# Fitting a nanobody to the protease inhibitor Inh

The site on Inh, a protease inhibitor from Hasllibacter halocynthiae, mixes acidic side chains with small hydrophobic patches, on strands flanked by loops containing glycine and proline. A binder has to cover the nonpolar surface without stripping water from carboxylates and backbone groups that it cannot pair. Ours is a 118-residue nanobody. All structures and binding outcomes here are computed, and none has been measured.

Target sequence: MTRAPALLLVLLAALPAAAQQSLTPDEFLDRLAPGSAIFAYPGDGDFIGAEEFLSRERSIYAHHDGTCAVGFLSVEGPQLCFDYPDLAPGQTRHCWWPFEDGGALFVRSVDDPSHVQEVTPSDVPVACEGRPTA

Starting nanobody: QVQLQESGGGLVQAGGSLRLSCAASGTTSGIVSTGWYRQAPGKEREFVATIIITGRIYYADSVKGRFTISRDNAKNTVYLQMNSLKPEDTAVYYCAVVHLAFPPRKYWGQGTQVTVSS

Co-folded model of the target and the binder:
Amino acid sequence: MTRAPALLLVLLAALPAAAQQSLTPDEFLDRLAPGSAIFAYPGDGDFIGAEEFLSRERSIYAHHDGTCAVGFLSVEGPQLCFDYPDLAPGQTRHCWWPFEDGGALFVRSVDDPSHVQEVTPSDVPVACEGRPTA
Amino acid sequence: QVQLQESGGGLVQAGGSLRLSCAASGTTSGIVSTGWYRQAPGKEREFVATIIITGRIYYADSVKGRFTISRDNAKNTVYLQMNSLKPEDTAVYYCAVVHLAFPPRKYWGQGTQVTVSS
């Protein structure tokens, strides 16, 4: 009769640590593409940008600074990468680790892991010049 | 183009309540975010509350439990219910919306004064 160990695991306390759960890029895209998403700071919801996923490989991105760009998406292992060839050098490629926490979607920057954005699915299309179709 | 009209400010005693309204008109179908901000004299504008078009809500720590943001989509109006008001809540309150046009733009209201007397 080995009772204590099972209860020890108790320490149940460990187990909503799963509130933050990694997503594969494909799982992330399954929730968003085709469709739009709003990217915001997690603390105050301040707007960062909006992405319209035209397909799993193409997007249109509108940033709060007025930038609007066509994006090309690639899956690179656990990372979802966005290439915006029309942006300034050094700003053309951004890779992210998707995750969820408490039912909300997030992306963490690979280049700066302290930088996290909250992602909220939206029905509002993103309009820029040169919108490709999927 | 979006036009914002704030209303509901005024003078109230500490412990009282006010409800602010931010009514949007114009091309409102592109609005994806509405926020309330406040600025006291001699201070920087500070975040109060945000509601995103999907219903996601954020509050500043200083107002949690006292203020409630809500949206009436039929009226294109966002509300800020302010309860248990304190003298330190005295400020001009601004609403702002983010509109997805080409390019995205943030629109600000003119502000409404809230004065909480002790």
């Amino acid at each position: 009769m080995t009772r204590a160990p099972a209860l020890l695991l108790v320490l149940l306390a460990a187990l909503p640590a799963a509130a933050q759960q990694s997503l594969t890029p494909d799982e992330f895209l399954d929730r968003l593409a085709p469709g739009s998403a709003i990217f915001a700071y997690p603390g105050d919801g301040d707007f960062i940008g909006a992405e319209e996923f035209l397909s799993r490989e193409r997007s249109i991105y509108a940033h709060h600074d007025g930038t609007c760009a066509v994006g090309f998406l690639s899956v690179e292992g656990p990372q979802l990468c966005f290439d915006y060839p029309d942006l300034a050098p050094g700003q053309t490629r951004h890779c992210w680790w998707p995750f969820e926490d408490g039912g909300a979607l997030f992306v963490r920057s690979v280049d700066d892991p302290s930088h996290v954005q909250e992602v909220t699915p939206s029905d509002v299309p993103v309009a820029c010049e040169g919108r490709p179709t999927a | 183009q979006v036009q914002l009209q704030e209303s509901g400010g005024g003078l109230v005693q500490a412990g009282g309540s006010l409800r602010l309204s931010c009514a949007a008109s114009g091309t409102t179908s592109g609005i994806v975010s509405t926020g309330w901000y406040r600025q006291a004299p001699g201070k920087e504008r500070e975040f109060v509350a945000t509601i995103i078009i999907t219903g996601r809500i954020y509050y500043a720590d200083s107002v949690k439990g006292r203020f409630t943001i809500s949206r009436d989509n039929a009226k294109n109006t966002v509300y800020l219910q302010m309860n248990s008001l304190k003298p330190e809540d005295t400020a001009v309150y601004y609403c702002a919306v983010v509109h997805l046009a080409f390019p995205p733009r943030k629109y600000w209201g003119q502000g409404t004064q809230v004065t909480v007397s002790s």

Numbering runs sequentially along each chain and follows no antibody scheme. Initially, the binder's CDR2 lies against target residues P42 to G45, E118 and T120, while CDR3 reaches around target F47 and out to C128. Every substitution is in the binder, and each variant is compared with the working design, the best so far.

## 1. V98->I

V98 in CDR3 packs against target F47. The V98->I variant should bind less tightly than the working design, so valine stays. Isoleucine keeps that contact and binder T54 picks up target S122, but binder L100 loses target V124. The extra carbon may nudge an already well-fitted loop.

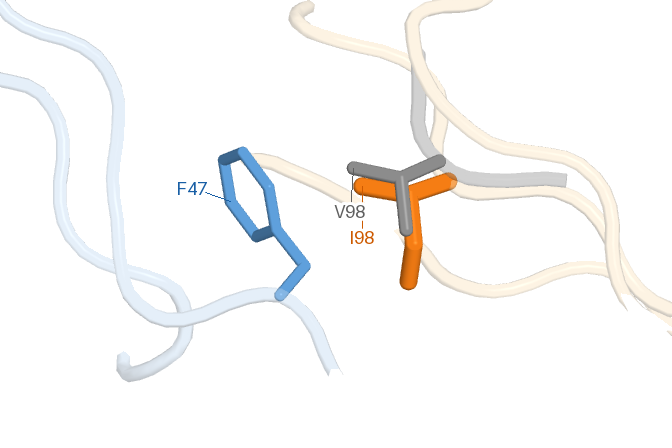
V98->I beside target F47, with the old side chain gray, the new one orange and the target blue. Only one of the repeated predictions is pictured each time, with dashes for its possible hydrogen bonds; the discussion ignores those that don't recur across predictions.

## 2. T34->E

T34 in CDR1 has no persistent contact with the target. With T34->E present, predicted binding is enhanced, and this becomes the working design. Glutamate makes no lasting contact either, and binder T54 leaves target T120, so the contacts do not explain the gain.

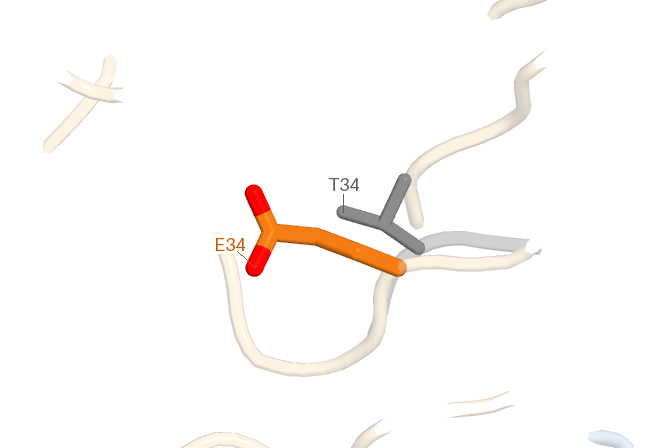
T34->E, with no target residue near enough to draw.

## 3. Y58->N

Y58 in CDR2 lies against target P42, D44, G45 and E118, and hydrogen-bonds to E118. Once it becomes asparagine, the binder is predicted to bind far more loosely, and tyrosine stays. No reliable bound structure emerges. In this background, the complex may depend on a ring that covers the loop while reaching the carboxylate.

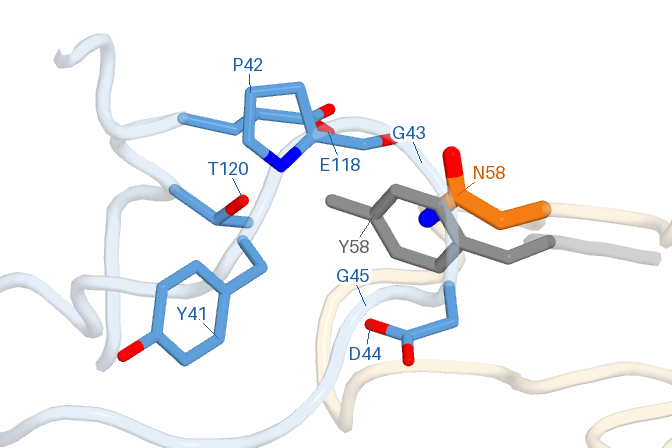
Y58->N near target P42 to G45 and E118.

## 4. T54->Y + F102->P + P104->V

T54 in CDR2 now hydrogen-bonds to the backbone of target P121. In CDR3, F102 touches target C68, and P104 touches target F47 and A62. Judged against the working design, the trio improves predicted binding and is carried forward.

Y54 packs against target S122 and D123 and hydrogen-bonds to D123. P102 meets target A127 to E129, while V104 retains target F47. Relocating a proline may reshape CDR3 favorably, but no single substitution can take the credit.

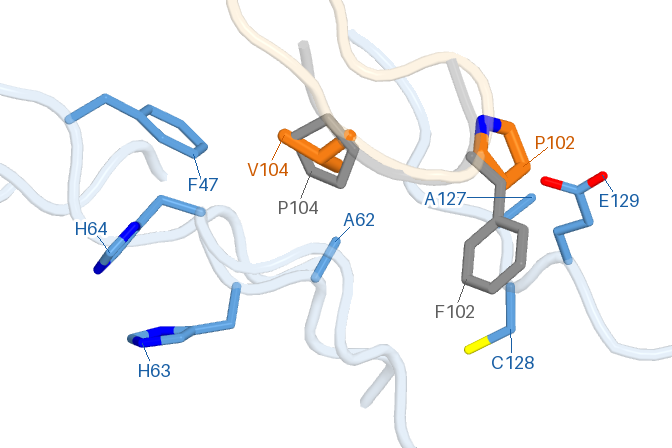
F102->P and P104->V near target F47, A62 to H64 and A127 to E129.

## 5. Y54->S

Y54 rests on target S122 and D123, hydrogen-bonding to the latter. Introducing serine has essentially no effect on predicted binding, and tyrosine is retained. S54 hydrogen-bonds to the backbone of target P121, as threonine did. The ring seems dispensable, which points tentatively to CDR3 for the previous gain.

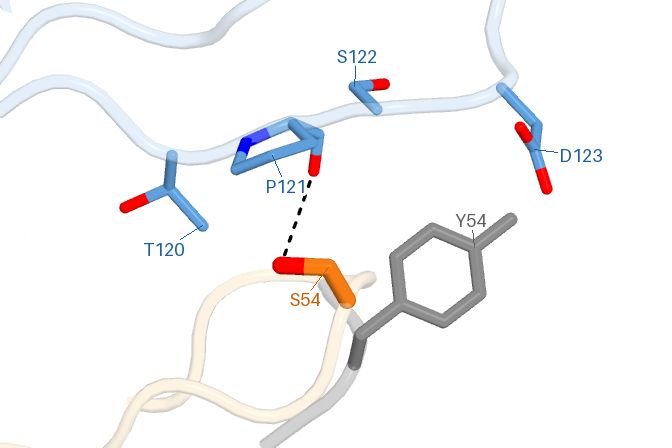
Y54->S beside target T120 to D123.

## 6. E34->M + P102->G + V104->T

E34 has no regular target partner, P102 touches target A127 to E129, and V104 touches target F47. With these substitutions, the modelled hold is about unchanged, and the working design stands.

M34 and G102 make no sustained contact, while T104, shaped much like valine, keeps target F47. Binder I53 gains target S122, but binder T50 and L100 lose their packing on target G45 and V124, respectively. Unless effects cancel, neither the charge at 34 nor the packing at 102 is essential.

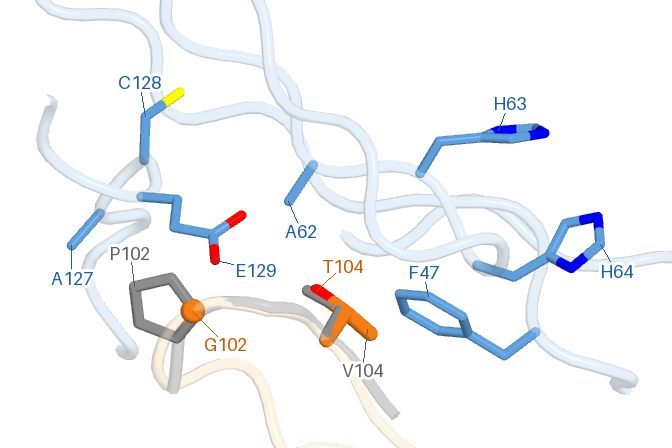
V104->T and P102->G near target F47, A62 to H64 and A127 to E129.

## 7. I52->L + Y54->F + Y58->L

In CDR2, I52 packs against target I38 and T120, Y54 engages target S122 and D123, and Y58 spans the target's P42 loop and E118. This variant should bind far less tightly and is dropped.

L52 only grazes target G45 and T120. F54 packs along target P121 to D123 without a hydrogen bond, and L58 touches target G43 and D44 but not E118. Since position 54 tolerates serine, the changes at 52 and 58 are the likelier causes.

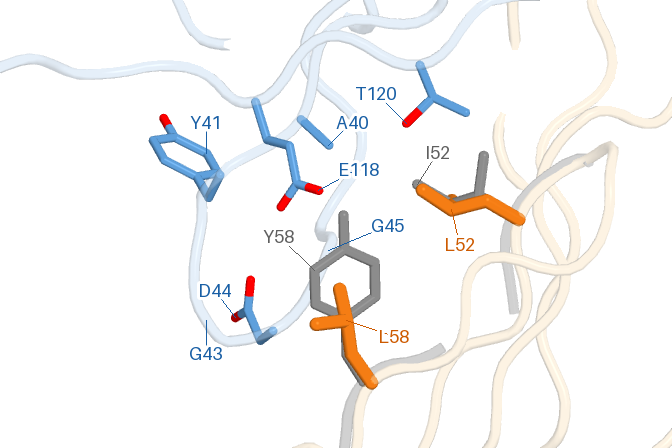
Y58->L and I52->L near target A40, G43 to G45, E118 and T120.

## 8. R56->K

R56 in CDR2 packs against target E118 and forms a salt bridge with it. In the presence of R56->K, predicted binding appears unaffected, so arginine remains. Lysine preserves both interactions, suggesting that either long, positive side chain serves.

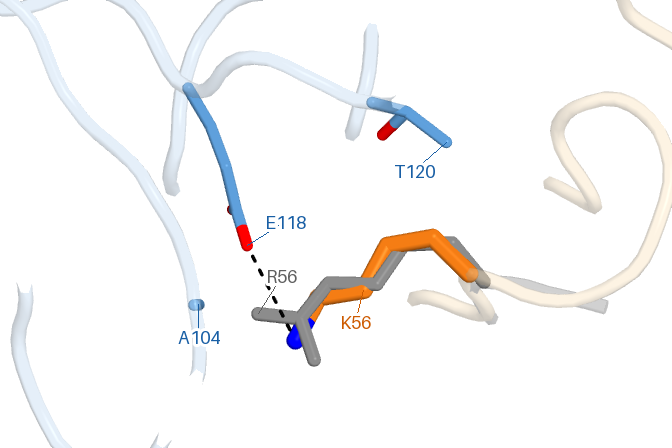
R56->K near target E118 and T120.

## 9. I53->G + R56->K + I57->T

Within CDR2, I53 brushes target I38 and T120 to V124, R56 pairs with target E118, and I57 has no consistent contact. With all three replaced, the binder is predicted to bind more tightly, giving a new working design.

G53 skims target T120 and P121, K56 keeps the salt bridge, and T57 stays out of contact. Binder I52, P103 and V104 gain target G45, G66 and H63, respectively, although binder L100 loses target V124. R56->K alone is neutral, so shedding one or both isoleucines may let the loops settle better.

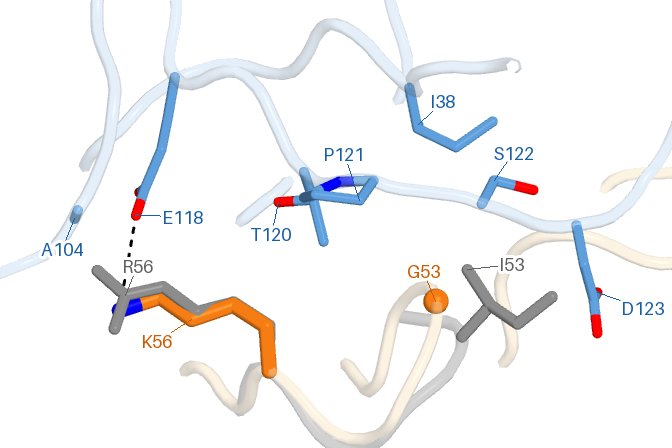
R56->K and I53->G near target I38, E118 and T120 to D123.

## 10. Y54->N

Y54 now packs along target P121 to D123. Against the working design, Y54->N confers no clear change in predicted binding and is not kept. N54 hydrogen-bonds to the backbones of target P121 and D123. Binder K56 gains target T120, but binder I52 loses target I38 and G45, and binder K106 loses its salt bridge to target D46. Gains and losses may balance.

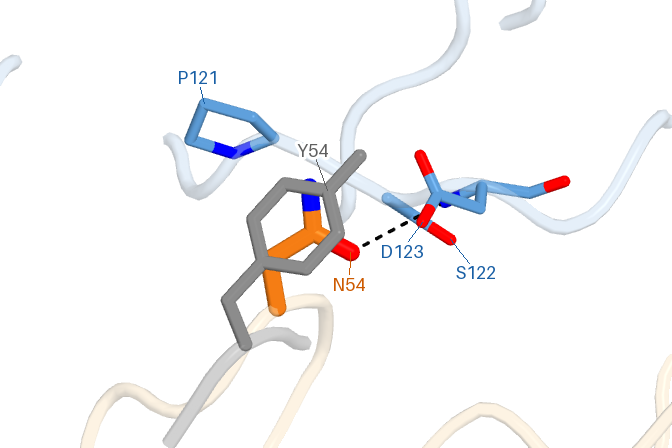
Y54->N beside target P121 to D123.

## 11. Y58->N

Y58 still covers target P42, D44 and G45 and hydrogen-bonds to target E118. Introduced into this binder, Y58->N leaves predicted binding about the same, and tyrosine stays.

N58 touches only target G43 and D44, while binder Y54 gains a backbone hydrogen bond to target P121 and binder L100 regains target V124. The contrast with variant 3 suggests that the intervening substitutions make the interface less reliant on this ring.

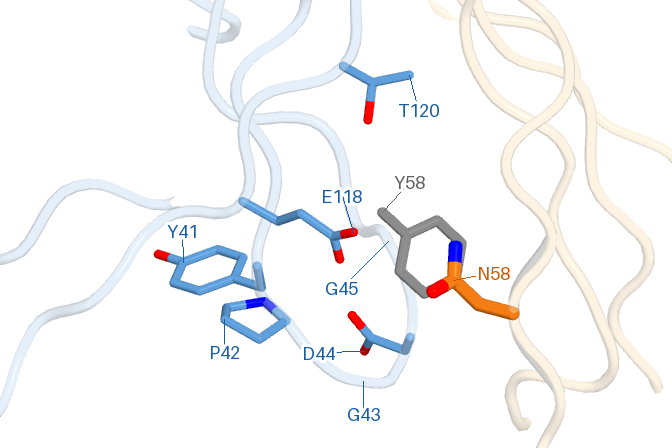
Y58->N in the updated background, near target P42 to G45 and E118.

## 12. T50->R + G53->V + V104->F

T50 in CDR2 hydrogen-bonds to the backbone of target D44 and packs against target G45. G53 skims target T120 and P121, and V104 contacts target F47 and A62 to H64. With these substitutions, the predicted hold loosens greatly, and the variant is set aside.

R50 keeps threonine's contacts and adds a salt bridge to target D46, while V53 reaches target S122. F104 shifts to target A62, G66 and C68, leaving target F47. Binder I52 loses target I38 and G45, and binder Y58 loses target P42. The combined bulk probably disturbs more packing than a salt bridge can repay.

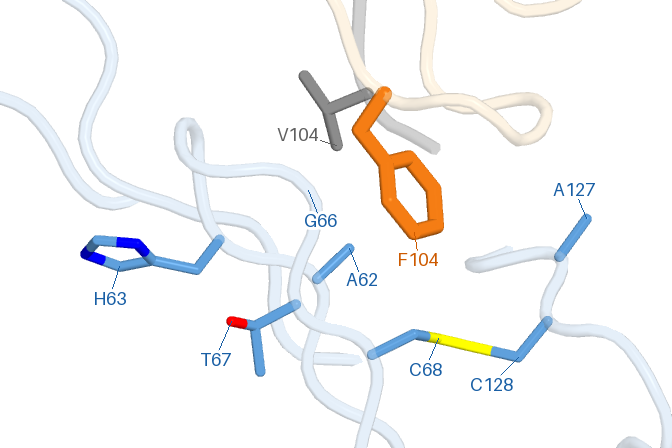
V104->F near target A62, H63 and G66 to C68.

## 13. S29->A + Y54->W + L100->I

S29 in CDR1 grazes target V124, Y54 lines target P121 to D123, and L100 in CDR3 packs against target F47 and A50. This variant should bind about as well as the working design, which stands.

A29 remains peripheral, W54 adds hydrogen bonds to target P121 and D123, and I100 extends its packing to target V124 and V126. Both larger side chains seem to be accommodated, but their added contacts bring no evident net benefit.

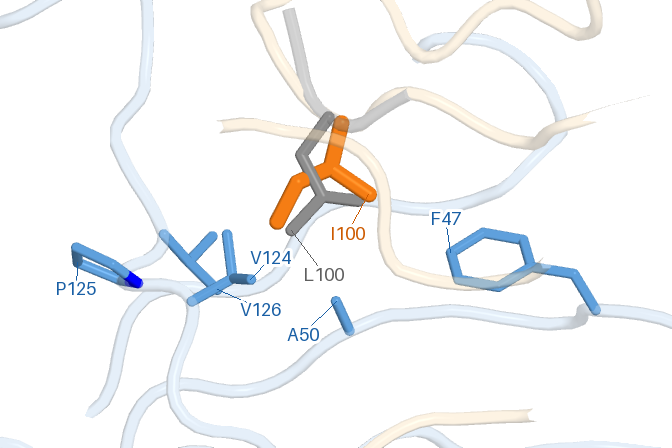
L100->I among target F47, A50 and V124 to V126.

## 14. S29->K + T50->V + L100->S

S29 lies at the edge of target V124, T50 engages target D44 and G45, and L100 covers target F47 and A50. With this set present, predicted binding is diminished, and it is not adopted.

K29 stays marginal. V50 lacks the hydroxyl that can hydrogen-bond to the target backbone, and S100 no longer reaches target F47. Either loss could be responsible, and new contacts from binder P102 to target C68 and A127 apparently do not compensate.

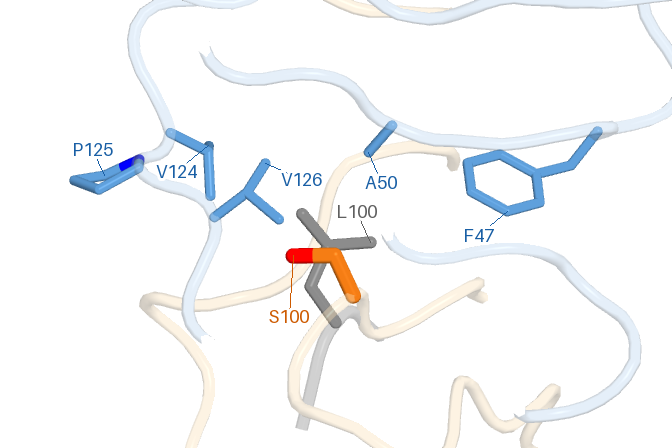
L100->S near target F47, A50 and V124 to V126.

## 15. G30->W + K56->H + Y58->R

G30 in CDR1 brushes target V124, K56 pairs with target E118, and Y58 bridges E118 and the target's P42 loop. Once all three change, the binder is expected to bind far more loosely, so the working design stays.

W30 reaches target P125 and R131. H56 hydrogen-bonds to target E118, while R58 takes over the salt bridge and hydrogen-bonds to the backbone of target P42. In CDR3, P103 loses target G66, and V104 loses target H63 and H64. The binder may be shifting in the site, though the cause cannot be assigned to one substitution.

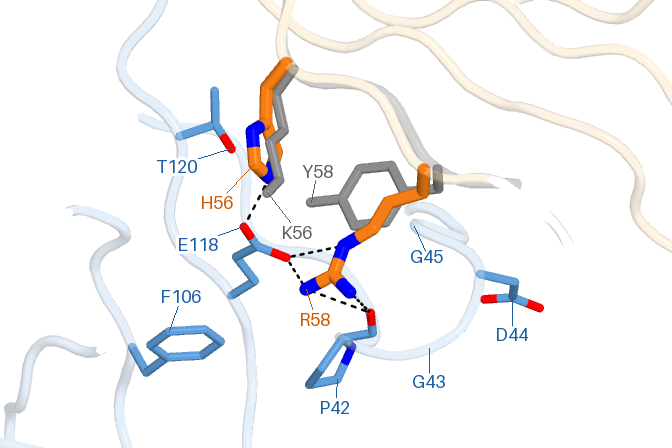
Y58->R and K56->H near target P42 to G45, E118 and T120.

## The final design and what the target wants

Variant 9 is the best overall, combining T34->E + I53->G + T54->Y + R56->K + I57->T + F102->P + P104->V. It is predicted to bind far better than the starting nanobody, with a confidently modelled interface.

Final nanobody: QVQLQESGGGLVQAGGSLRLSCAASGTTSGIVSEGWYRQAPGKEREFVATIIGYGKTYYADSVKGRFTISRDNAKNTVYLQMNSLKPEDTAVYYCAVVHLAPPVRKYWGQGTQVTVSS

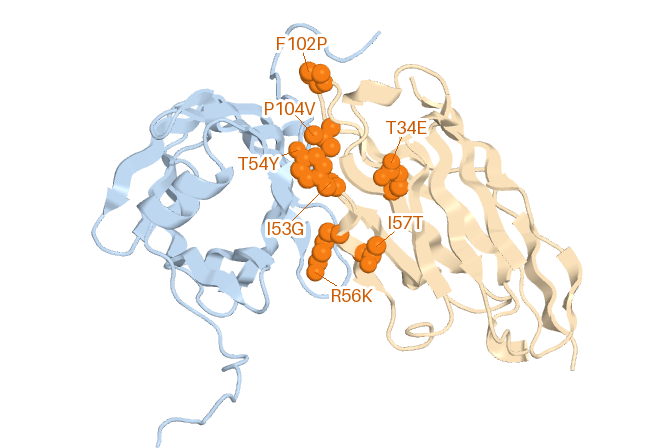
The final complex, with the target pale blue, the binder pale orange and side chains that differ from the start as orange spheres.

The predictions favor modestly sized aliphatic side chains around target F47: valine at binder positions 32 (never varied) and 98, leucine or isoleucine at 100, and valine or similarly shaped threonine at 104.

In CDR2, they favor T50 for its hydrogen bond to the target's D44 backbone, I52 against target I38 and T120, and lysine or arginine at 56 for target E118. Tyrosine is the safest choice at 58, although its importance depends on the background. Position 54 accepts both small polar and aromatic residues, and glycine at 53 accompanies the best design.

Avoid isoleucine at 98, adding bulk at 50, 53 and 104 together, or removing the hydroxyl at 50 along with the hydrophobic side chain at 100. In these models, extra contacts and salt bridges do not reliably help, and preserving the fit of CDR2 and CDR3 appears to matter more.